The target is the UPF0235 protein ENT25_14360 from a Desulfobacterales bacterium.

Target sequence: METEALIRVKVTPRSSKNRIAGKEKGVYRVKVTSAPVEGKANDALIALLAEELGVPKRDIEVVSGKTGRLKRVRIRGMSEVAVTQVLDAKSQEQKARS

Starting nanobody, numbered sequentially along the chain: QVQLVESGGSLVQPGGSLRLSCAASGRPFIIQFAGWFRQAPGKEREFVAAIYRRTGGPNYADSAKGRFTLSRDNTKNTVYLQMNSLKPDDTAVYYCAAEMIIPNGDDPVPTFYWGQGTQVTVSS

Predicted starting complex, target first:
Amino acid sequence: METEALIRVKVTPRSSKNRIAGKEKGVYRVKVTSAPVEGKANDALIALLAEELGVPKRDIEVVSGKTGRLKRVRIRGMSEVAVTQVLDAKSQEQKARS
Amino acid sequence: QVQLVESGGSLVQPGGSLRLSCAASGRPFIIQFAGWFRQAPGKEREFVAAIYRRTGGPNYADSAKGRFTLSRDNTKNTVYLQMNSLKPDDTAVYYCAAEMIIPNGDDPVPTFYWGQGTQVTVSS
């Protein structure tokens, strides 16, 4: 029984820090500091999600949208419910602060 | 109904140690993910440490590496966080989180739980 999650993210590069900035219509808004070139945004996204979820980077993969800002991301070892519970808590805290 | 109950939070001096426990009430469950998160006043909730069924090995936030040790006792549905060399910056409410599956259902559904939190304060 392998568990995995598939989530949608919209990445904004060249931001002041790496963070999950919110969620809109089921899509997580993610800000990364990297330039939007040659997979650097994807690497920053994977690193951020690994840190936020406590999941190894090797279990996180951008499965579509590798060159665009809108991406689908696979996370192995957590269900979609678990991933959204953790990430939604972060998104709600950011909203309350702004 | 399953509840996660944290315990072990206390006031300690810098350099001290604490052991946090997170127990799932009731019956044996298959734990898919279990971990600790923390939130200091005015800060975002942040990941501290977790283990998950896929690899079994603990993953730690950079702030926890080398100081905190996560372990679990599957026979007691309990996860422990041993915190050593505590610093004032570790002051926070610590939350347990876990995803569990009830093994004897025809349609097992993973369910995610947060604990209510336990306060850790590191101060002279």

Every structure here, and every gain, loss or lack of change in binding, is a computational estimate rather than a measurement.

## Candidate 1

The F33L/E99S variant of the binder is predicted to lose much of its affinity. In the starting design, our first baseline, Phe33 in CDR1 rests against the target's Met78, and Glu99 in CDR3 hydrogen-bonds to the target's Ser79. The shorter side chains may fall short of these partners, but the variant cannot be placed reliably.

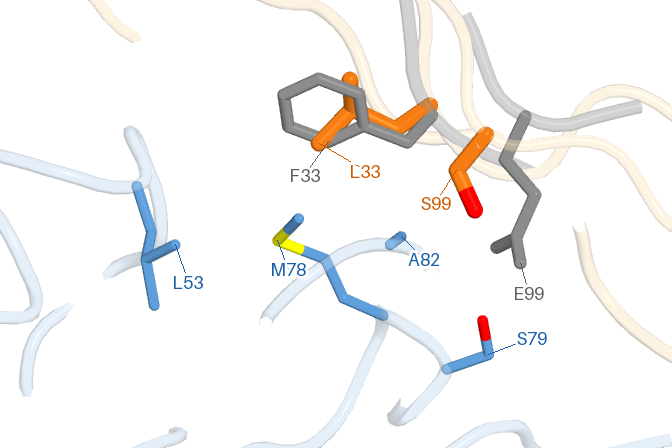
F33L and E99S overlaid on the baseline pose near Met78 and Ser79, with old side chains gray, new ones orange and target residues blue. In every panel, a dashed line is a polar contact in that particular model; the text counts only contacts that most of the models share.

## Candidate 2

The F112Q variant's predicted affinity for the target drops sharply. Phe112 in CDR3 lies against Ala82 and Gln85 on a target helix, and with glutamine no convincing complex forms. A flexible amide is probably a poor substitute for that broad, nonpolar ring.

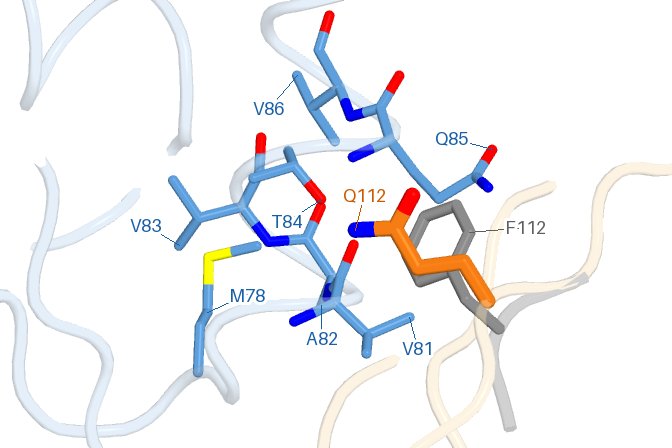
F112Q overlaid on the baseline pose beside the target's Ala82 and Gln85.

## Candidate 3

With A50E in the binder, modelled binding worsens greatly. Ala50 in CDR2 has no consistent target partner, and the variant's placement is uncertain, so contacts offer no explanation. There may be no room here for a larger, charged group.

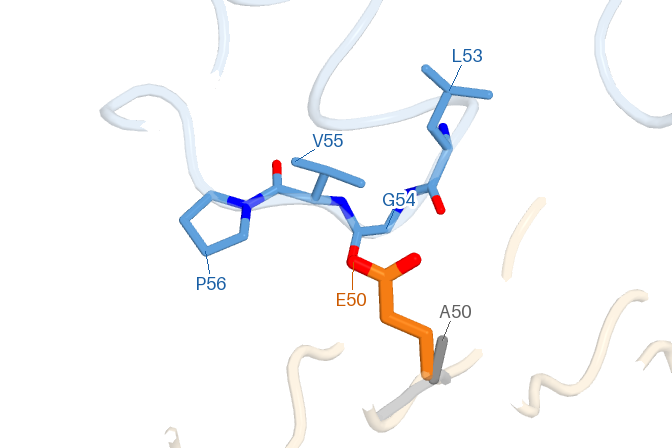
A50E overlaid on the baseline pose near target residues Leu53 to Pro56.

## Candidate 4

The F112R binder is predicted to lose affinity heavily. Again the ring covering the target's Ala82 and Gln85 is gone, and no dependable pose emerges. Arginine has ample length, so shape and nonpolar character seem to matter more than reach.

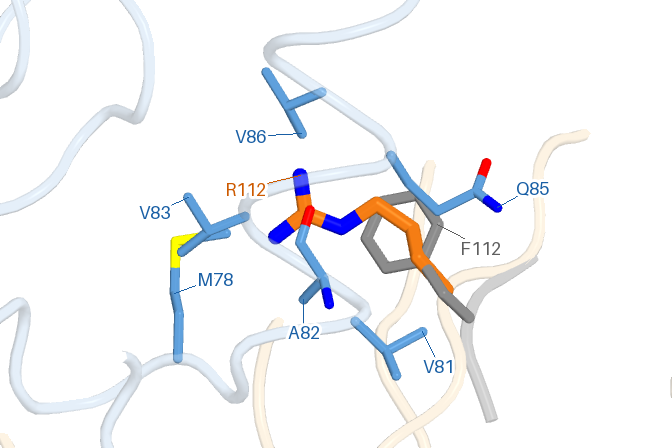
F112R overlaid on the baseline pose near the target's Val81, Ala82 and Gln85.

## Candidate 5

For R54D with N59M, computed affinity falls steeply, leaving no credible pose. Both sit in CDR2. Arg54 forms salt bridges with the target's Glu2 and Asp59, which an aspartate would be expected to repel. Methionine also gives up Asn59's hydrogen bond to the backbone of the target's Gly54, so either mutation could be responsible.

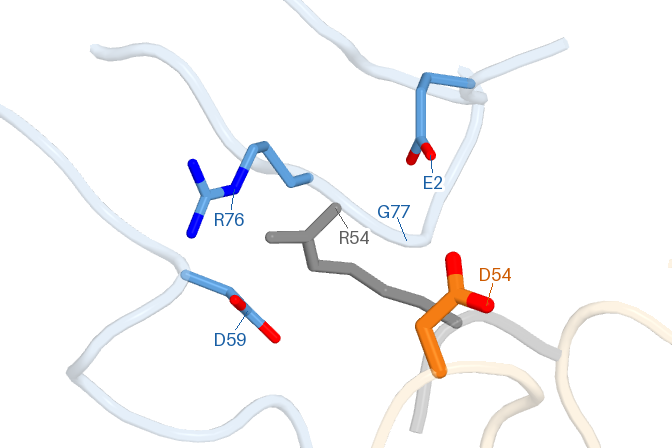
R54D with the target's Glu2, Asp59 and Arg76.

## Candidate 6

With Y52W and F112I, predicted binding is much worse. Tyr52 in CDR2 leans on the target's Val55 and Pro56, where tryptophan may be too bulky, while isoleucine lacks Phe112's flat face for the target helix. The complex is too uncertain to separate these effects.

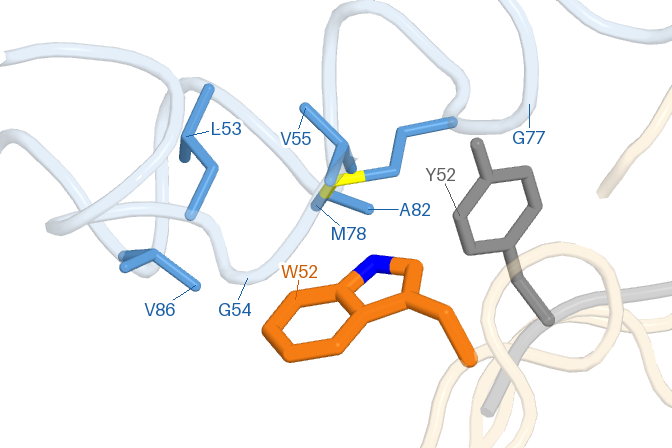
Y52W near the target's Val55, Gly77 and Met78.

## Candidate 7

The E99D variant gains predicted affinity and becomes the baseline. Glu99 already hydrogen-bonds to the target's Ser79. Aspartate keeps that bond, adds one to the serine's backbone and nestles against the target's Ala82. Being one methylene shorter apparently puts the same carboxylate in a better position, with less flexibility to give up on binding.

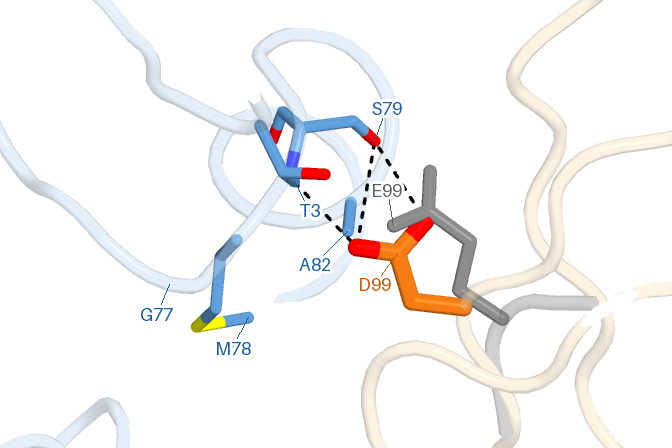
E99D with the target's Ser79 and Ala82.

## Candidate 8

With P58T and P110L, modelled affinity decreases. Position 58 in CDR2 has no regular target contact either way. In CDR3, Pro110 only grazes the target's Ser79 and Val81, whereas leucine sits against Thr3 and Ser79. The binder also shifts, and its framework residues Glu44 and Arg45 lose a salt bridge and a backbone hydrogen bond to the target's Lys90. The new packing apparently does not compensate.

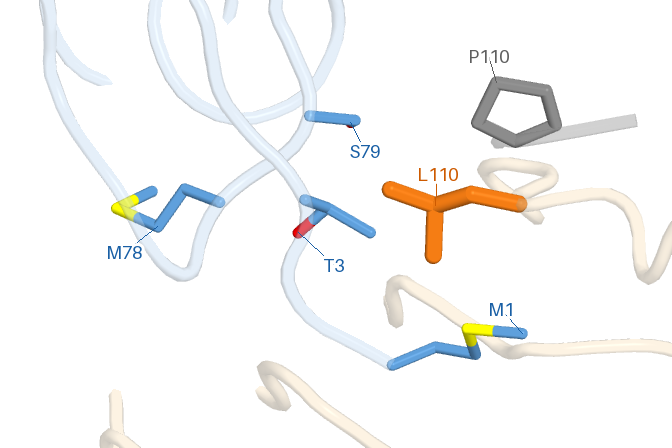
P110L near the target's Thr3 and Ser79.

## Candidate 9

With P58T and P108R, predicted binding improves, and both mutations join the baseline. Neither position 58 nor position 108 in CDR3 holds a steady contact before or after, so the effect looks indirect. The binder shifts and again loses those bonds to the target's Lys90, but now Gln32 in CDR1 hydrogen-bonds to the backbone of the target's Thr3 and meets Gly77 and Met78. Replacing prolines may let the loops settle differently, though neither mutation can take sole credit.

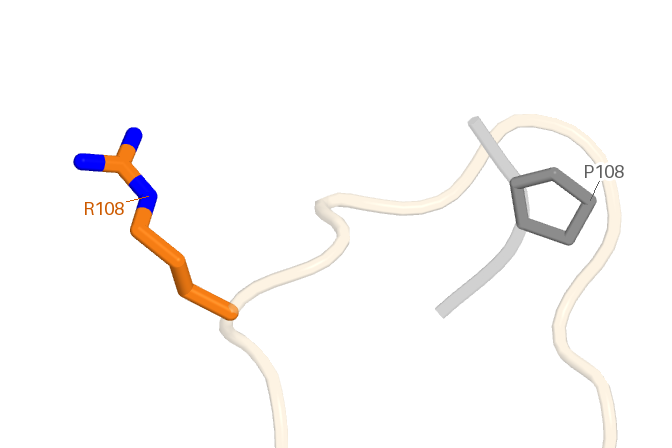
P108R with the old binder overlaid on the new pose and no target residue close enough to draw.

## Candidate 10

The D99L/F112Y binder suffers a large predicted loss of affinity and has no reliable pose. Leucine cannot reproduce Asp99's hydrogen bonds to the target's Ser79. Tyrosine keeps a ring but adds a hydroxyl where Phe112 now covers the target's Val81, Ala82 and Gln85; whether that alone would be tolerated is unknown.

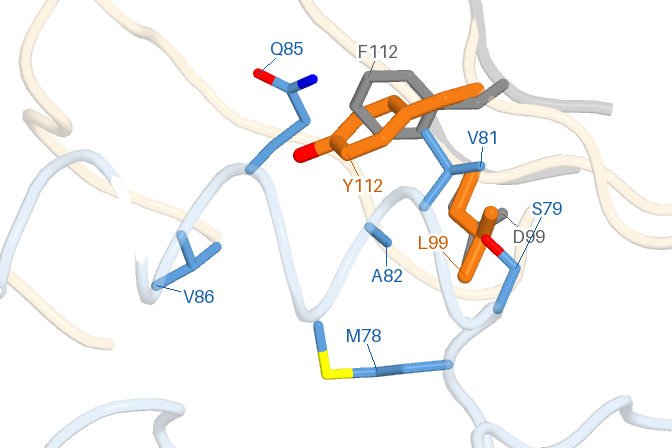
D99L and F112Y overlaid on the baseline pose near the target's Ser79, Ala82 and Gln85.

## Candidate 11

For R53Y with N59R, both in CDR2, computed affinity decreases. Tyr53 loses Arg53's hydrogen bond to the backbone of the target's Met1. Arg59 retains Asn59's bond to the backbone of the target's Glu52, adds another to Glu51 and forms a salt bridge with Glu52, but approaches the positive Lys90. That repulsion, or the lost bond, may outweigh the additions.

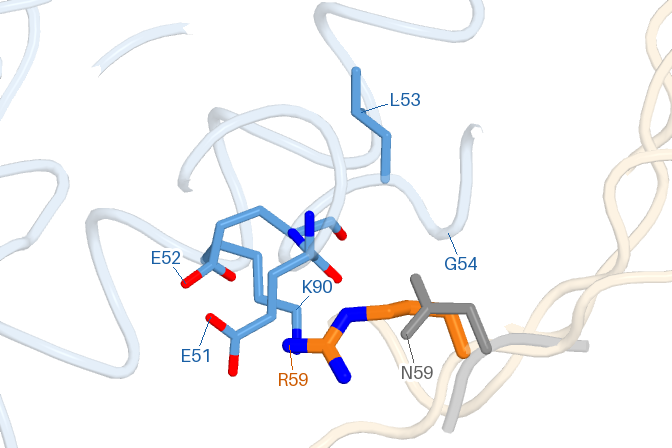
N59R among the target's Glu51, Glu52 and Lys90.

## Candidate 12

With D99G, predicted binding worsens. Glycine gives up the hydrogen bonds to the target's Ser79 and the packing against Ala82. The binder moves, regaining Glu44's salt bridge to the target's Lys90 while Gln32 lets go of Thr3's backbone. This single mutation suggests that Asp99 helps anchor the baseline pose.

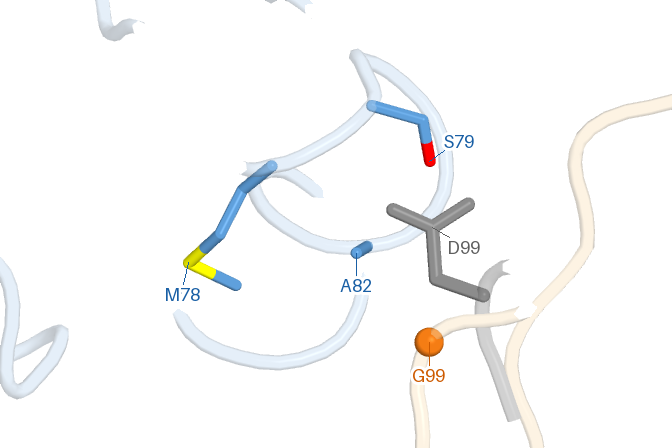
D99G near the target's Ser79 and Ala82.

## Candidate 13

The Y52N/R54I variant is predicted to lose a great deal of affinity. In the baseline, Tyr52 spans the target's Val55, Pro56, Gly77 and Met78, hydrogen-bonding to Asp59 and the Arg76 backbone. Asparagine merely brushes this surface. Ile54, meanwhile, replaces Arg54's salt bridges to the target's Glu2 and Asp59 with no lasting contact, so CDR2 probably loses two supports at once.

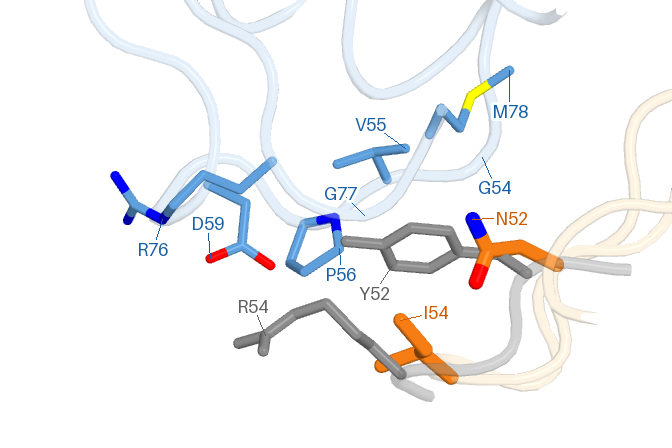
Y52N and R54I near the target's Val55, Asp59 and Arg76.

## Candidate 14

With I30L and T55I, modelled affinity drops markedly. Ile30 in CDR1 touches the target's Met1 and Thr55 in CDR2 touches its Pro56; neither replacement keeps its contact. The binder's Gln32 also loses a hydrogen bond to the target's Thr3. These modest losses hardly explain so large a drop, and loop shape may contribute.

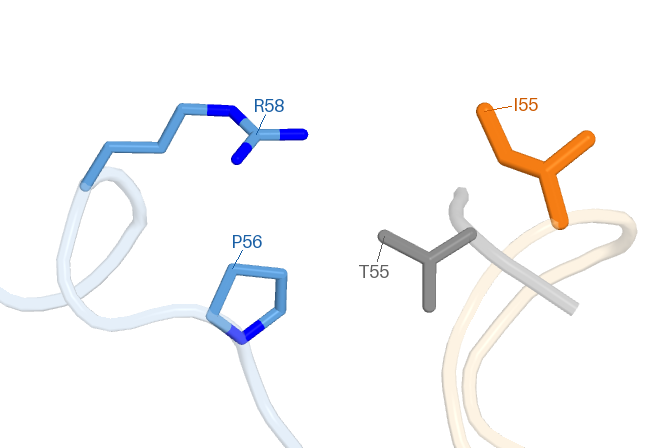
T55I near the target's Pro56 and Arg58.

## Candidate 15

With F33Y and N59I, predicted binding improves, and both mutations are carried forward. Tyr33 keeps Phe33's packing on the target's Met78 and Val86, and also reaches Leu53, hydrogen-bonding to its backbone. Ile59 gives up Asn59's bond to the backbone of the target's Glu52 but stays against Leu53 and Gly54. A hydroxyl satisfying the backbone and a nonpolar side chain beside leucine both make sense, though their contributions cannot be separated.

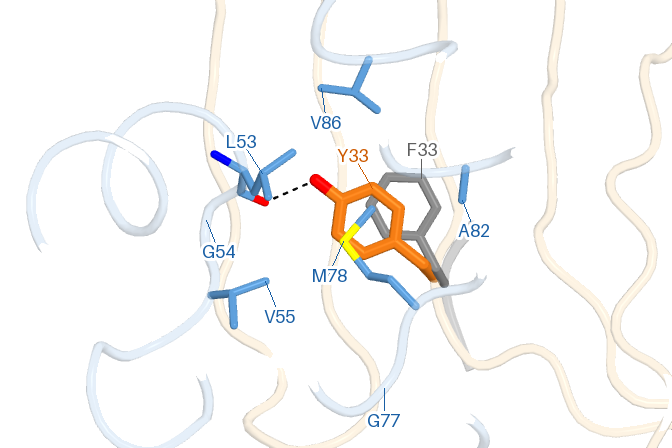
F33Y with the target's Leu53, Met78 and Val86.

## Candidate 16

The I59Q/F112S binder loses much of its predicted affinity and cannot be positioned with confidence. Glutamine puts a polar group where Ile59 meets the target's Leu53 and Gly54, and serine is probably too small to cover the target's Val81, Ala82 and Gln85. Given the earlier single mutations, losing Phe112 might be enough by itself.

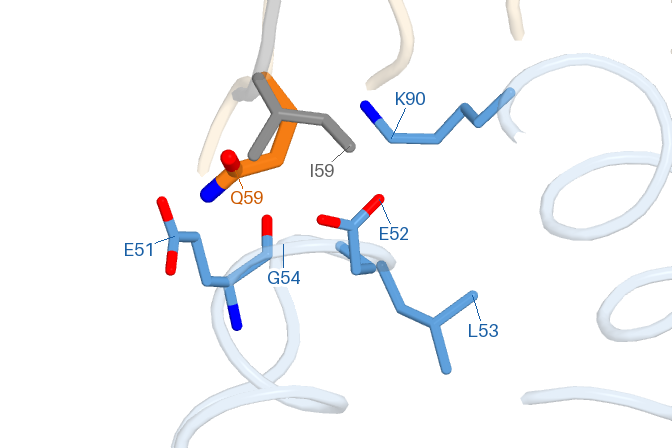
I59Q overlaid on the baseline pose near the target's Leu53 and Gly54.

## Candidate 17

For Y52L with P110L, computed affinity falls sharply. Leu52 keeps only the target's Val55 from Tyr52's many partners, with no hydrogen bonds to Asp59 or Arg76. Leu110 still touches the target's Thr3 but trades Ser79 for Met78, and the binder's Gln32 loses its bonds to Thr3. Losing the tyrosine looks costly, although P110L also appeared in an earlier unfavorable pair.

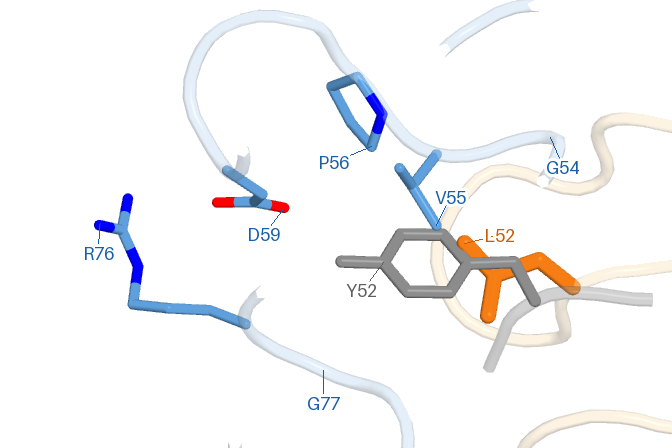
Y52L near the target's Val55, Asp59 and Arg76.

## Candidate 18

With Y33T and Y52I, predicted binding is far worse, and no trustworthy pose remains. Threonine is probably too short to bridge the target's Leu53, Met78 and Val86 as Tyr33 does. Isoleucine has neither Tyr52's ring for the target's Val55 and Pro56 nor its hydroxyl for hydrogen bonding.

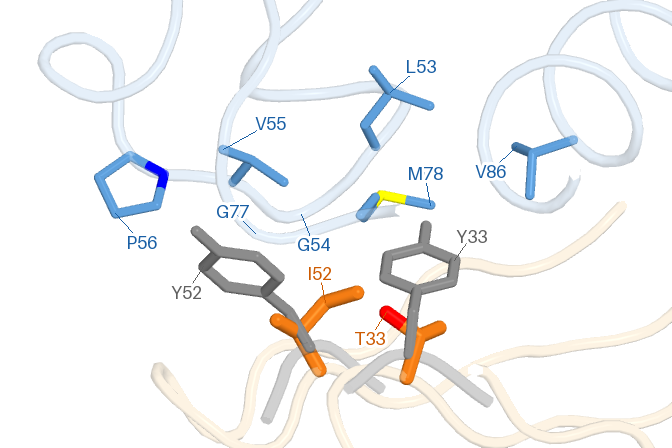
Y33T and Y52I overlaid on the baseline pose near the target's Leu53, Val55 and Met78.

## Candidate 19

The Q32W/R108H variant loses predicted affinity. Gln32 hydrogen-bonds to the side chain and backbone of the target's Thr3, whereas tryptophan only lies along Met1, Glu2 and Thr3. His108 drops the contact that Arg108 has by now made with the target's Met1. The binder shifts back to its bonds with the target's Lys90, which apparently do not make up for these losses.

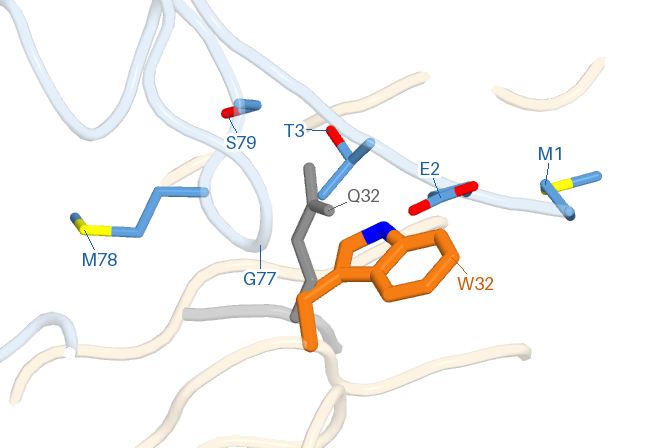
Q32W near the target's Met1, Glu2 and Thr3.

## What the target wants

The best design is candidate 15, carrying F33Y, P58T, N59I, E99D and P108R. It has a confidently modelled interface and is predicted to bind far better than the starting nanobody.

Final sequence: QVQLVESGGSLVQPGGSLRLSCAASGRPFIIQYAGWFRQAPGKEREFVAAIYRRTGGTIYADSAKGRFTLSRDNTKNTVYLQMNSLKPDDTAVYYCAADMIIPNGDDRVPTFYWGQGTQVTVSS

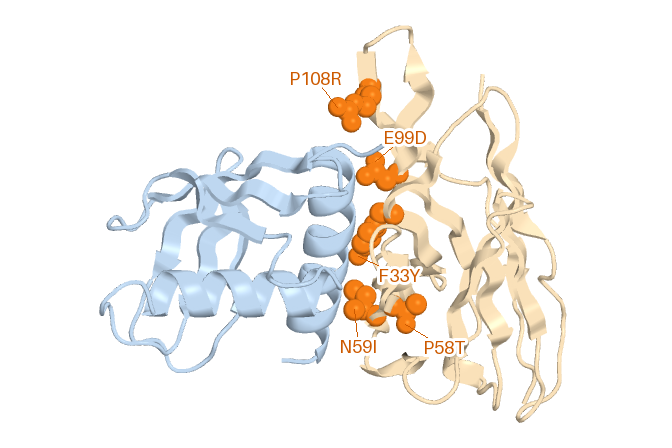
The final complex, with the target pale blue, the binder pale orange and the mutated side chains as orange spheres.

The predictions favor aromatic rings on the target's nonpolar patches: Phe112 against Val81, Ala82 and Gln85, Tyr33 between Leu53, Met78 and Val86, and Tyr52 over Val55 and Pro56, with both tyrosines also hydrogen-bonding. The binder's Ile59 adds packing on the target's Leu53, and framework Phe37 and Phe47 cover its helix around Val86.

Among polar groups, they favor a short acid at binder position 99 for the target's Ser79, arginine at 54 for Glu2 and Asp59, and glutamine at 32 for Thr3. The framework's bonds to the target's Lys90 appear dispensable.

The evidence from single mutations is firmest: keep aspartate at 99, and avoid glutamine or arginine at 112 and glutamate at 50. Replacing Tyr52 or Arg54, or shrinking residue 33, is also disfavored, though only paired mutations support that. Extra contacts alone, as with Arg59 or Leu110, do not ensure better predicted binding.